Biochemist: A phenylalanine sits on one of the target's strands with two of the binder's aromatic rings against it. The target is a surface-adhesin E family protein from Psychrobacter, possibly just one domain, and the binder is an 87-residue minibinder.

Target: MDNFRLFAAVMLYSILANNFNYFCEVFLKKLAVILFSGFLFTYANASNWVQVHSDLEQKRYVYVDIESISVQGEYKQVLSKRIAIEDKIYFIVFNSYDCKSNPMRVKTTYFTSYNLDGSVRYSGSKSNFFEPLSPGTASKLEADFVCNF

Starting binder: MEEKELTEEEKKREELVEKIYRFLVDLVEKHGPSINPEKLAEMVEAILDVAENEKDPREIERKVRMAIKEYLGEKADYYLFRFYRFL

The predicted pose of the binder on its target:
Amino acid sequence: MDNFRLFAAVMLYSILANNFNYFCEVFLKKLAVILFSGFLFTYANASNWVQVHSDLEQKRYVYVDIESISVQGEYKQVLSKRIAIEDKIYFIVFNSYDCKSNPMRVKTTYFTSYNLDGSVRYSGSKSNFFEPLSPGTASKLEADFVCNF
Amino acid sequence: MEEKELTEEEKKREELVEKIYRFLVDLVEKHGPSINPEKLAEMVEAILDVAENEKDPREIERKVRMAIKEYLGEKADYYLFRFYRFL
């Protein structure tokens, strides 16, 4: 019994020590594949992108994934895609809207920017605060669409 | 009479300049501590100069985007997204 425990502990420690670099490398590669596959899966499943605003002259577009719209308490949440062709980037953001306040408010909790080929440029969590929406803006138009959906 | 009418382009310019001012106020108030003060001041001055001297709204917007990219470094994409939220 005691010899078996000692043997198992030595084997476990040896496995951890010998495989740490290999495990970290394999884990990081698997994590990268999972993140990349998750992106491709989300991209393939975002077939319900509805355009809520366009500026044809500046070649900028705002889309909402209408299948992502969900209610959380008093708020509506949505994935939004914003394309800026002349800057050769697009954004995927997660917006939460306070539809009942006047003016309506938005919180963007996650932000990722992409090159037009789909490679990631920058990603991060950006806001924990609701901010009022200004009239006559693309963000107000997105809020109006989402809040009346 | 044409002398009494603002051109559509002049109207667009005035609206854009107002949105740029709102963006700059928001940036300084909410994100100023995250930005090098000297770079922030230089960028604001450059943008205000564009807003005062450039008449073509498309050039104003382009120059503002270039200033954001030039002065705000690695996080320029996020601040560009915030600028677009005001448009």

Structural biologist: That is the target's F111. Every structure and binding effect here is computed, with nothing measured. Each trial changes the best design so far, the incumbent, and is compared with it.

Biochemist: In the binder, R22 on helix 1 grazes target S134, while D77 on helix 4 hydrogen-bonds to target S113 and forms a salt bridge with R121. Does R22I with D77N improve affinity?

Structural biologist: No, predicted affinity drops sharply, and no reliable pose emerges. Asparagine lacks the charge to pair with target R121, a plausible cause, though the two changes can't be separated.

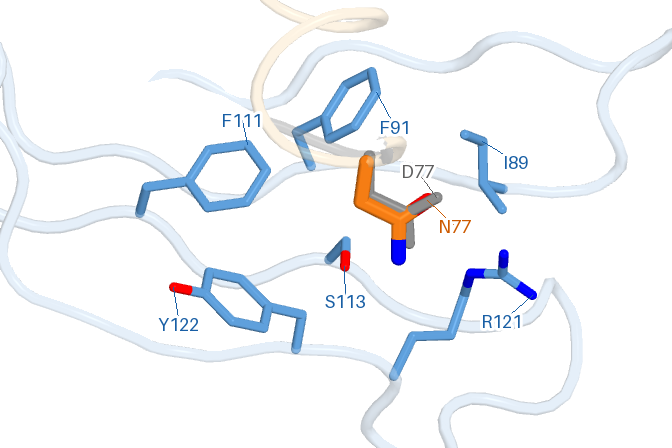
D77N on the incumbent's pose near target S113 and R121, with the old side chain gray, the new one orange and target residues blue. In every panel, a dashed line is a polar contact in that particular model; the text counts only contacts that most of the models share.

Biochemist: Binder R65, on helix 3, forms salt bridges with target E86 and D87 but sits near the like-charged R60. Where does R65H land relative to the incumbent?

Structural biologist: Below it, in the prediction. Histidine packs against and hydrogen-bonds to target D87, while binder K69 loses its salt bridge there. The ring may fit this spot awkwardly.

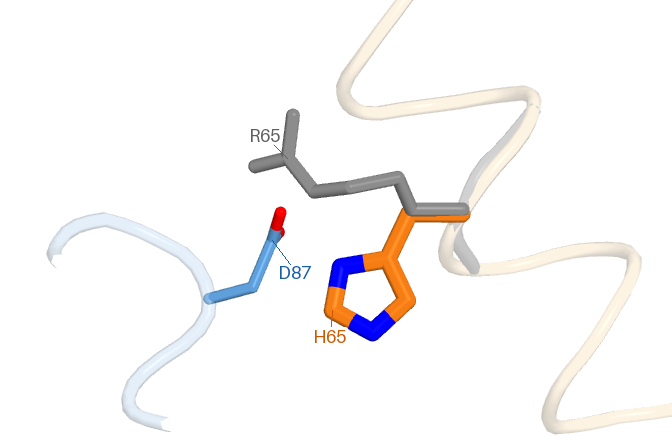
R65H beside target D87.

Biochemist: Binder K12, on helix 1, brushes target E57, and the terminal L87 brushes target R60 and G136 through A138. In which direction do K12R and L87E push binding?

Structural biologist: Downward, as modelled. R12 finds no lasting partner, and E87 only skims the target. The pose shifts and binder F81 loses target T108, but neither change can be singled out.

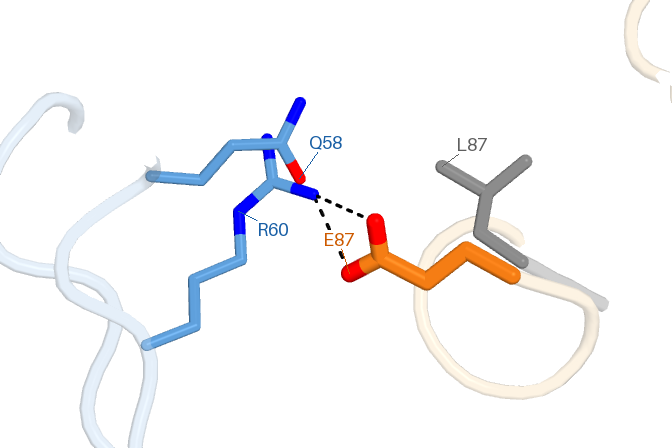
L87E near target Q58 and R60.

Biochemist: Binder Y78, on helix 4, rests on target F111, and R65 has its two acidic partners. Can the R65Y, Y78F variant out-bind the incumbent?

Structural biologist: No, it is predicted to fall far short, with no dependable pose. A ring at 65 may again be awkward, or the hydroxyl at 78 may matter.

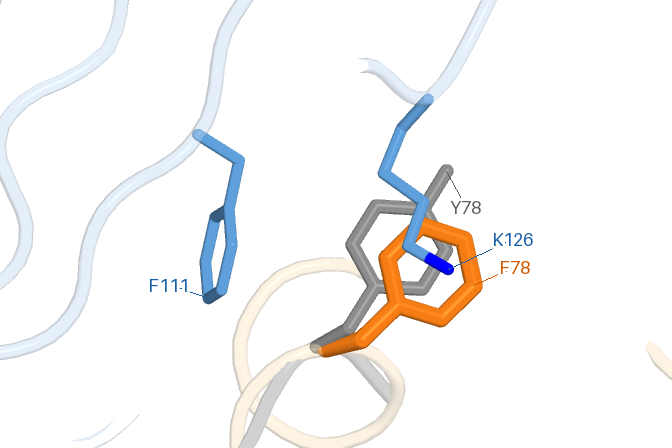
Y78F on the incumbent's pose near target F111 and K126.

Biochemist: Binder Y84, on helix 4, lies against target R60, A84 and F91 and hydrogen-bonds to D87. Is Y84T favourable or unfavourable?

Structural biologist: Unfavourable, by the computation. Threonine hydrogen-bonds to target R82 but gives up the tyrosine's packing. It is probably too short to cover that patch.

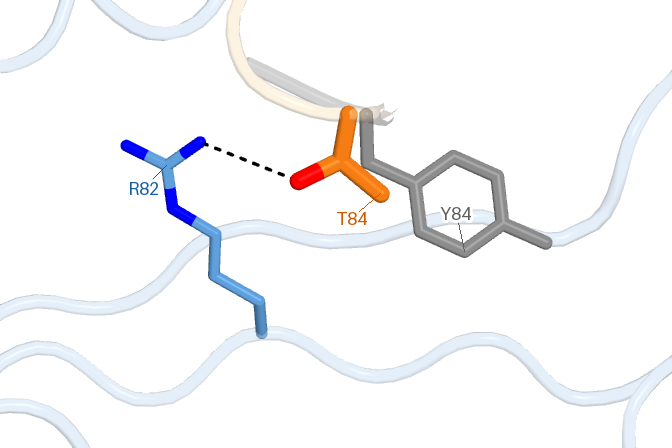
Y84T beside target R82.

Biochemist: Back to binder R65 and its salt bridges to target E86 and D87. How does R65V stack up against the incumbent?

Structural biologist: Roughly level in predicted binding, so the incumbent stays. Valine packs against target D87 with no salt bridge. Positive charge seems dispensable here, perhaps because repulsion from target R60 offsets its benefit.

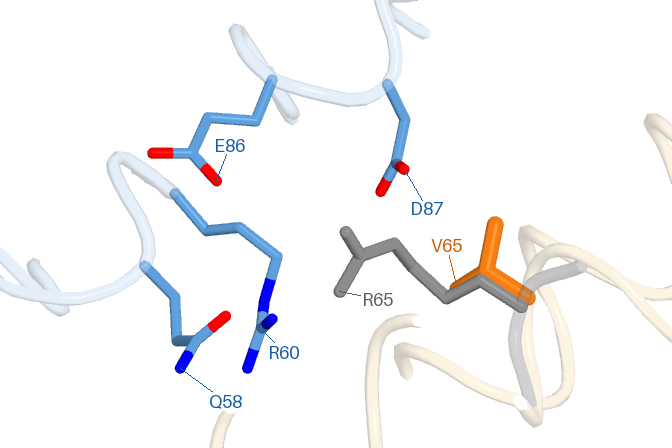
R65V among target R60, E86 and D87.

Biochemist: Binder E61, on helix 3, touches target Q58 and pairs with R60, which binder Y84 also leans on. Does E61N with Y84K improve affinity?

Structural biologist: No, computed affinity falls steeply, and the pose is unresolved. Removing an acid and adding a base beside target R60 could create repulsion, though each change's share is unknown.

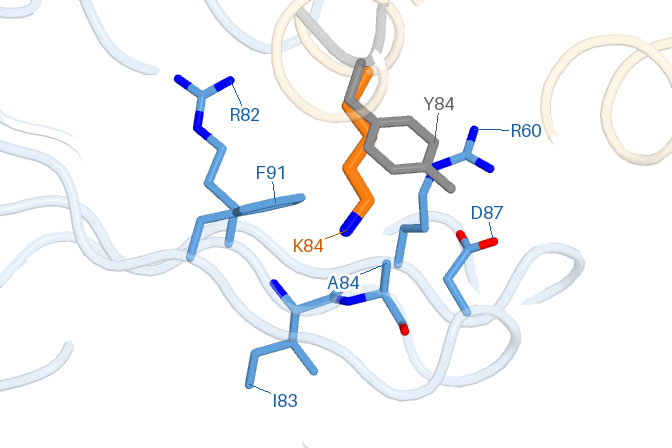
Y84K on the incumbent's pose near target R60, A84 and F91.

Biochemist: Binder K30, on helix 1, forms a salt bridge with target E131, and L87 makes only glancing contacts. Where does the K30N, L87Q variant land?

Structural biologist: On par with the incumbent in the model, and it isn't kept. N30 settles against target F129, and Q87 hydrogen-bonds to target R60. These contacts may offset the lost bridge, or the bridge may contribute little.

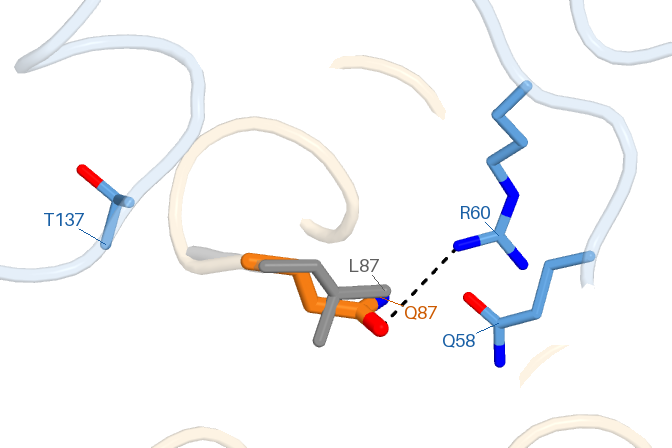
L87Q near target Q58, R60 and T137.

Biochemist: Binder D77 holds target S113 and R121. Which way does D77A push binding?

Structural biologist: Steeply downward, the prediction says. Alanine loses both the hydrogen bond and the salt bridge, and merely grazes target I89, F91, F111 and S113. This change stands alone, so the aspartate looks like a polar anchor at the edge of the aromatic patch.

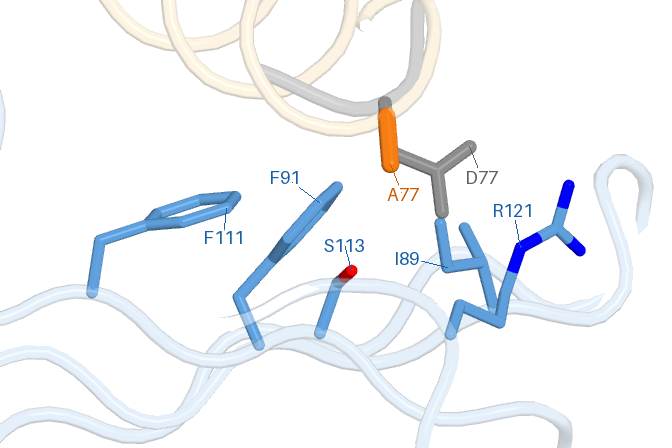
D77A near target F111, S113 and R121.

Biochemist: Binder R85, late in helix 4, lightly touches several target residues, including R82, T108, E131 and S139. Can R85G out-bind the incumbent?

Structural biologist: Yes, it is predicted to, and it becomes the incumbent. The glycine's backbone hydrogen-bonds to target S139, including backbone to backbone. Shedding a long, loosely engaged side chain probably lets the main chain come closer.

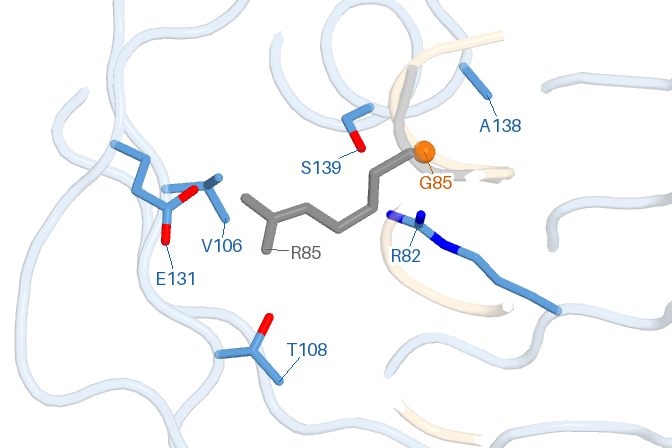
R85G near target R82, A138 and S139.

Biochemist: Binder E61 now pairs with target R60 but lies near the acidic D55, and binder Y78 contacts target F111 and S125. Are E61Q and Y78W together favourable or unfavourable?

Structural biologist: Favourable, as computed, and both carry forward. Q61 hydrogen-bonds to target R60 without the repulsion from D55. W78 keeps the tyrosine's partners and adds target T108 and K126. Charge relief and a broader ring could each help.

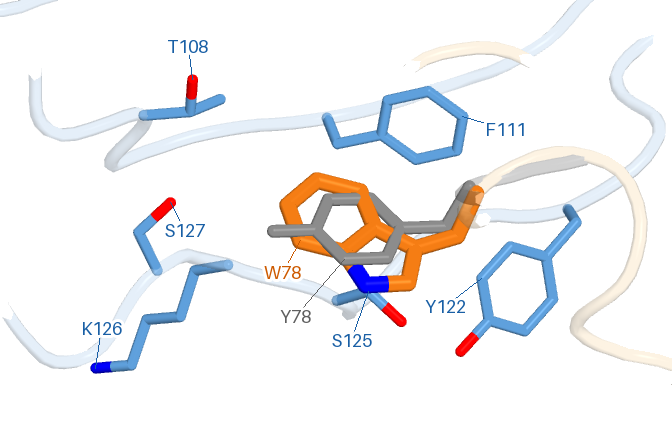
Y78W among target T108, F111, S125 and K126.

Biochemist: Binder R58, on helix 3, rests against target E57. Binder F81, on helix 4, nestles among target R82, F91, V93, T108 and F111. How does R58N with F81Y stack up?

Structural biologist: Behind the incumbent in predicted binding. N58 hardly reaches the target, and Y81 hydrogen-bonds to target R82 but loses T108. The pose shifts, costing binder G85 a bond to target S139, which may contribute.

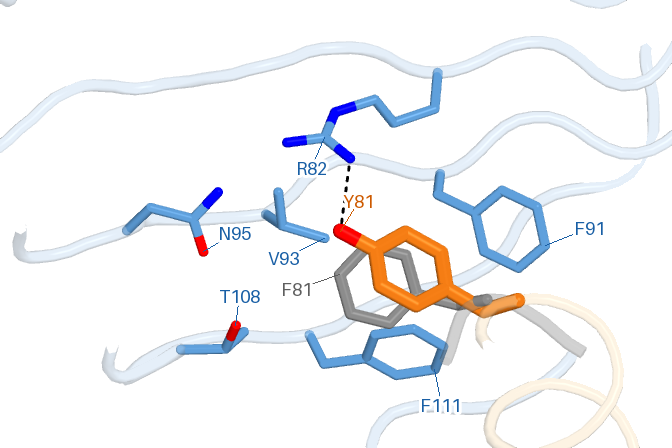
F81Y among target R82, F91, V93 and F111.

Biochemist: Binder F86, ending helix 4, just brushes target T137, while D77 still holds target S113 and R121. Does D77A with F86M improve affinity?

Structural biologist: No, predicted affinity plunges, with no credible pose. The earlier result for D77A suggests it could account for this alone, so we learn little about methionine.

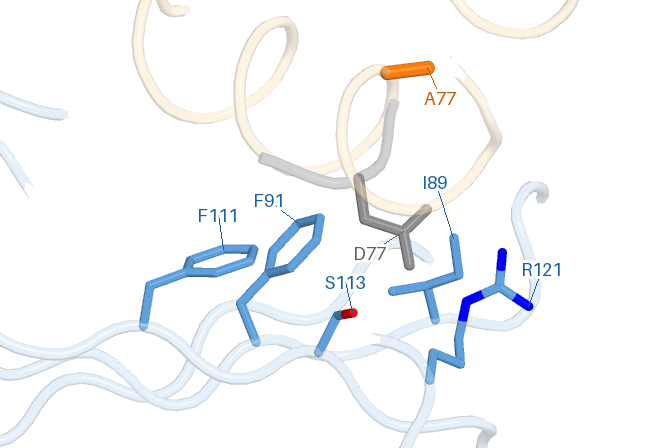
D77A on the incumbent's pose near target S113 and R121.

Biochemist: Binder G85 bonds to target S139 through its backbone, and L87 still skims the nearby loop. Where does the G85N, L87K variant land?

Structural biologist: Far below the incumbent, by prediction. Yet N85 hydrogen-bonds to target A138 and S139, and K87 packs against target H53, G136, T137 and L141. Binder K19 loses target G136 and F81 loses T108, but the contacts don't readily explain so large a drop.

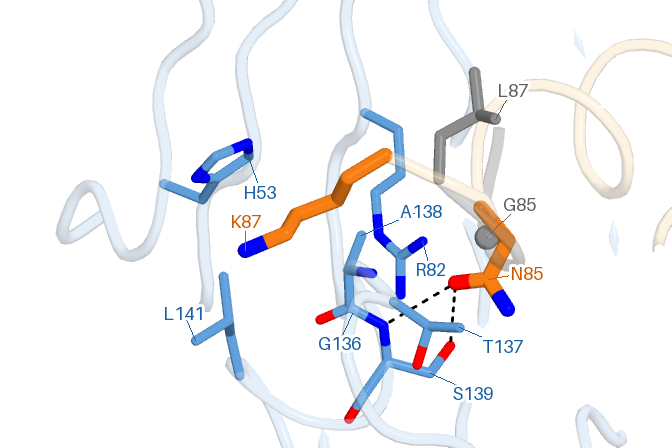
G85N and L87K near target H53, G136, A138 and S139.

Biochemist: Binder F81 sits in its pocket by target F91, V93 and F111, and F86 grazes target T137. In which direction do F81Y and F86A push binding?

Structural biologist: Upward in the model, giving a new incumbent. Y81 keeps most of the ring's packing and now hydrogen-bonds to target N95 and T108, while A86 still only grazes T137. Since F81Y also appeared in a losing pair, context seems to matter. A smaller residue at 86 may help the tyrosine seat itself.

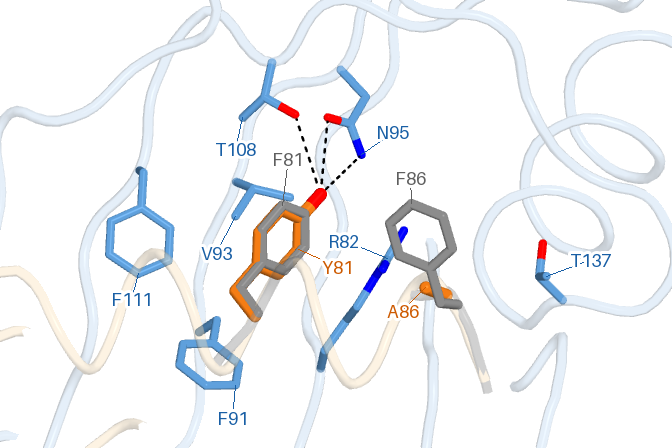
F81Y and F86A near target N95, T108, F111 and T137.

Biochemist: Binder R58 now forms a salt bridge with target E86. Can R58N alone out-bind the incumbent?

Structural biologist: No, the prediction is a tie, and arginine stays. Asparagine hydrogen-bonds to target E57 and Q58, perhaps compensating for the bridges to E86 that both R58 and binder R65 give up.

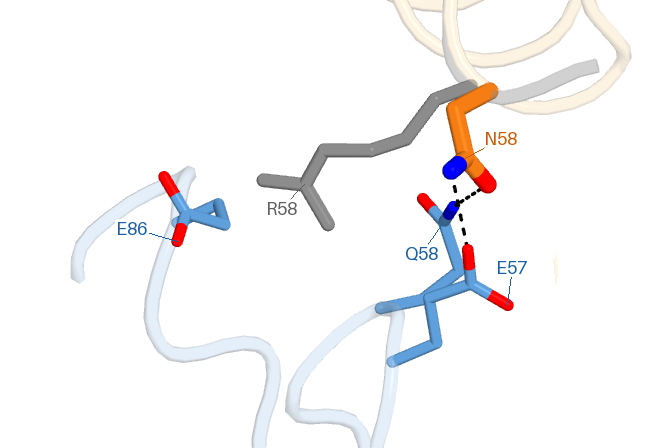
R58N near target E57, Q58 and E86.

Biochemist: Binder Y84 lies against target R60, A84 and D87, hydrogen-bonding to the last. Is Y84L favourable or unfavourable?

Structural biologist: Neither; it looks neutral in the computation and isn't adopted. Leucine still packs against target R60, and binder L80 picks up target F91. Nonpolar reach, which threonine lacks, may matter more here than the hydroxyl.

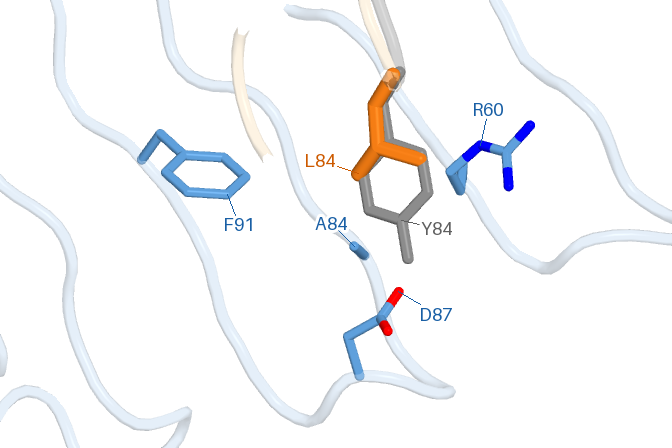
Y84L near target R60, A84, D87 and F91.

Biochemist: Which design is best overall?

Structural biologist: The one carrying E61Q, Y78W, F81Y, R85G and F86A. It is predicted to bind far better than the start, with a confidently modelled interface.

Its sequence is: MEEKELTEEEKKREELVEKIYRFLVDLVEKHGPSINPEKLAEMVEAILDVAENEKDPREIQRKVRMAIKEYLGEKADWYLYRFYGAL

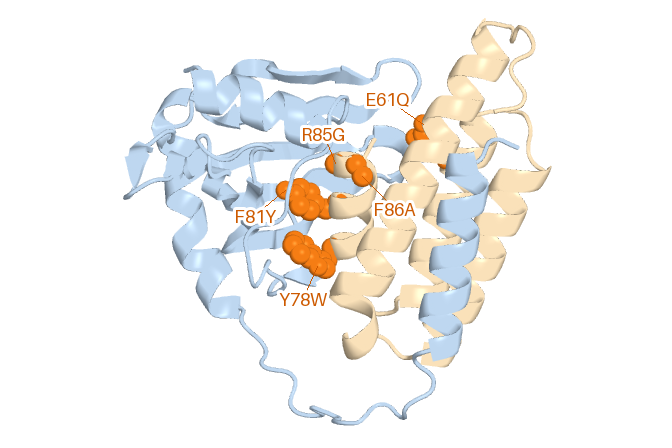
The final complex, with the target pale blue, the binder pale orange and the changed side chains as orange spheres.

Biochemist: What does this target want from a binder?

Structural biologist: The predictions favour an interface built around helix 4. It needs aspartate at 77 for target S113 and R121, and aromatic rings at 78 and 81 over the patch around target F111. Tryptophan and tyrosine do best there, though each arrives with a second change, alanine at 86 in tyrosine's case. Position 84 takes tyrosine or leucine against target R60, and glycine at 85 allows backbone bonding to target S139.

On helix 3, the preferred design has neutral glutamine at 61, between opposite target charges, while 58 and 65 can do without arginine. Nonpolar residues on helices 1 and 2 also meet target L12, Y13, I15 and L16 in the final model, but no trial tests them.

The predictions argue against removing the acid at 77, putting a ring at 65, or shortening 84 to threonine. Lysine at 84, asparagine at 85 and charged residues at 87 are also suspect, although each fares badly only as part of a pair.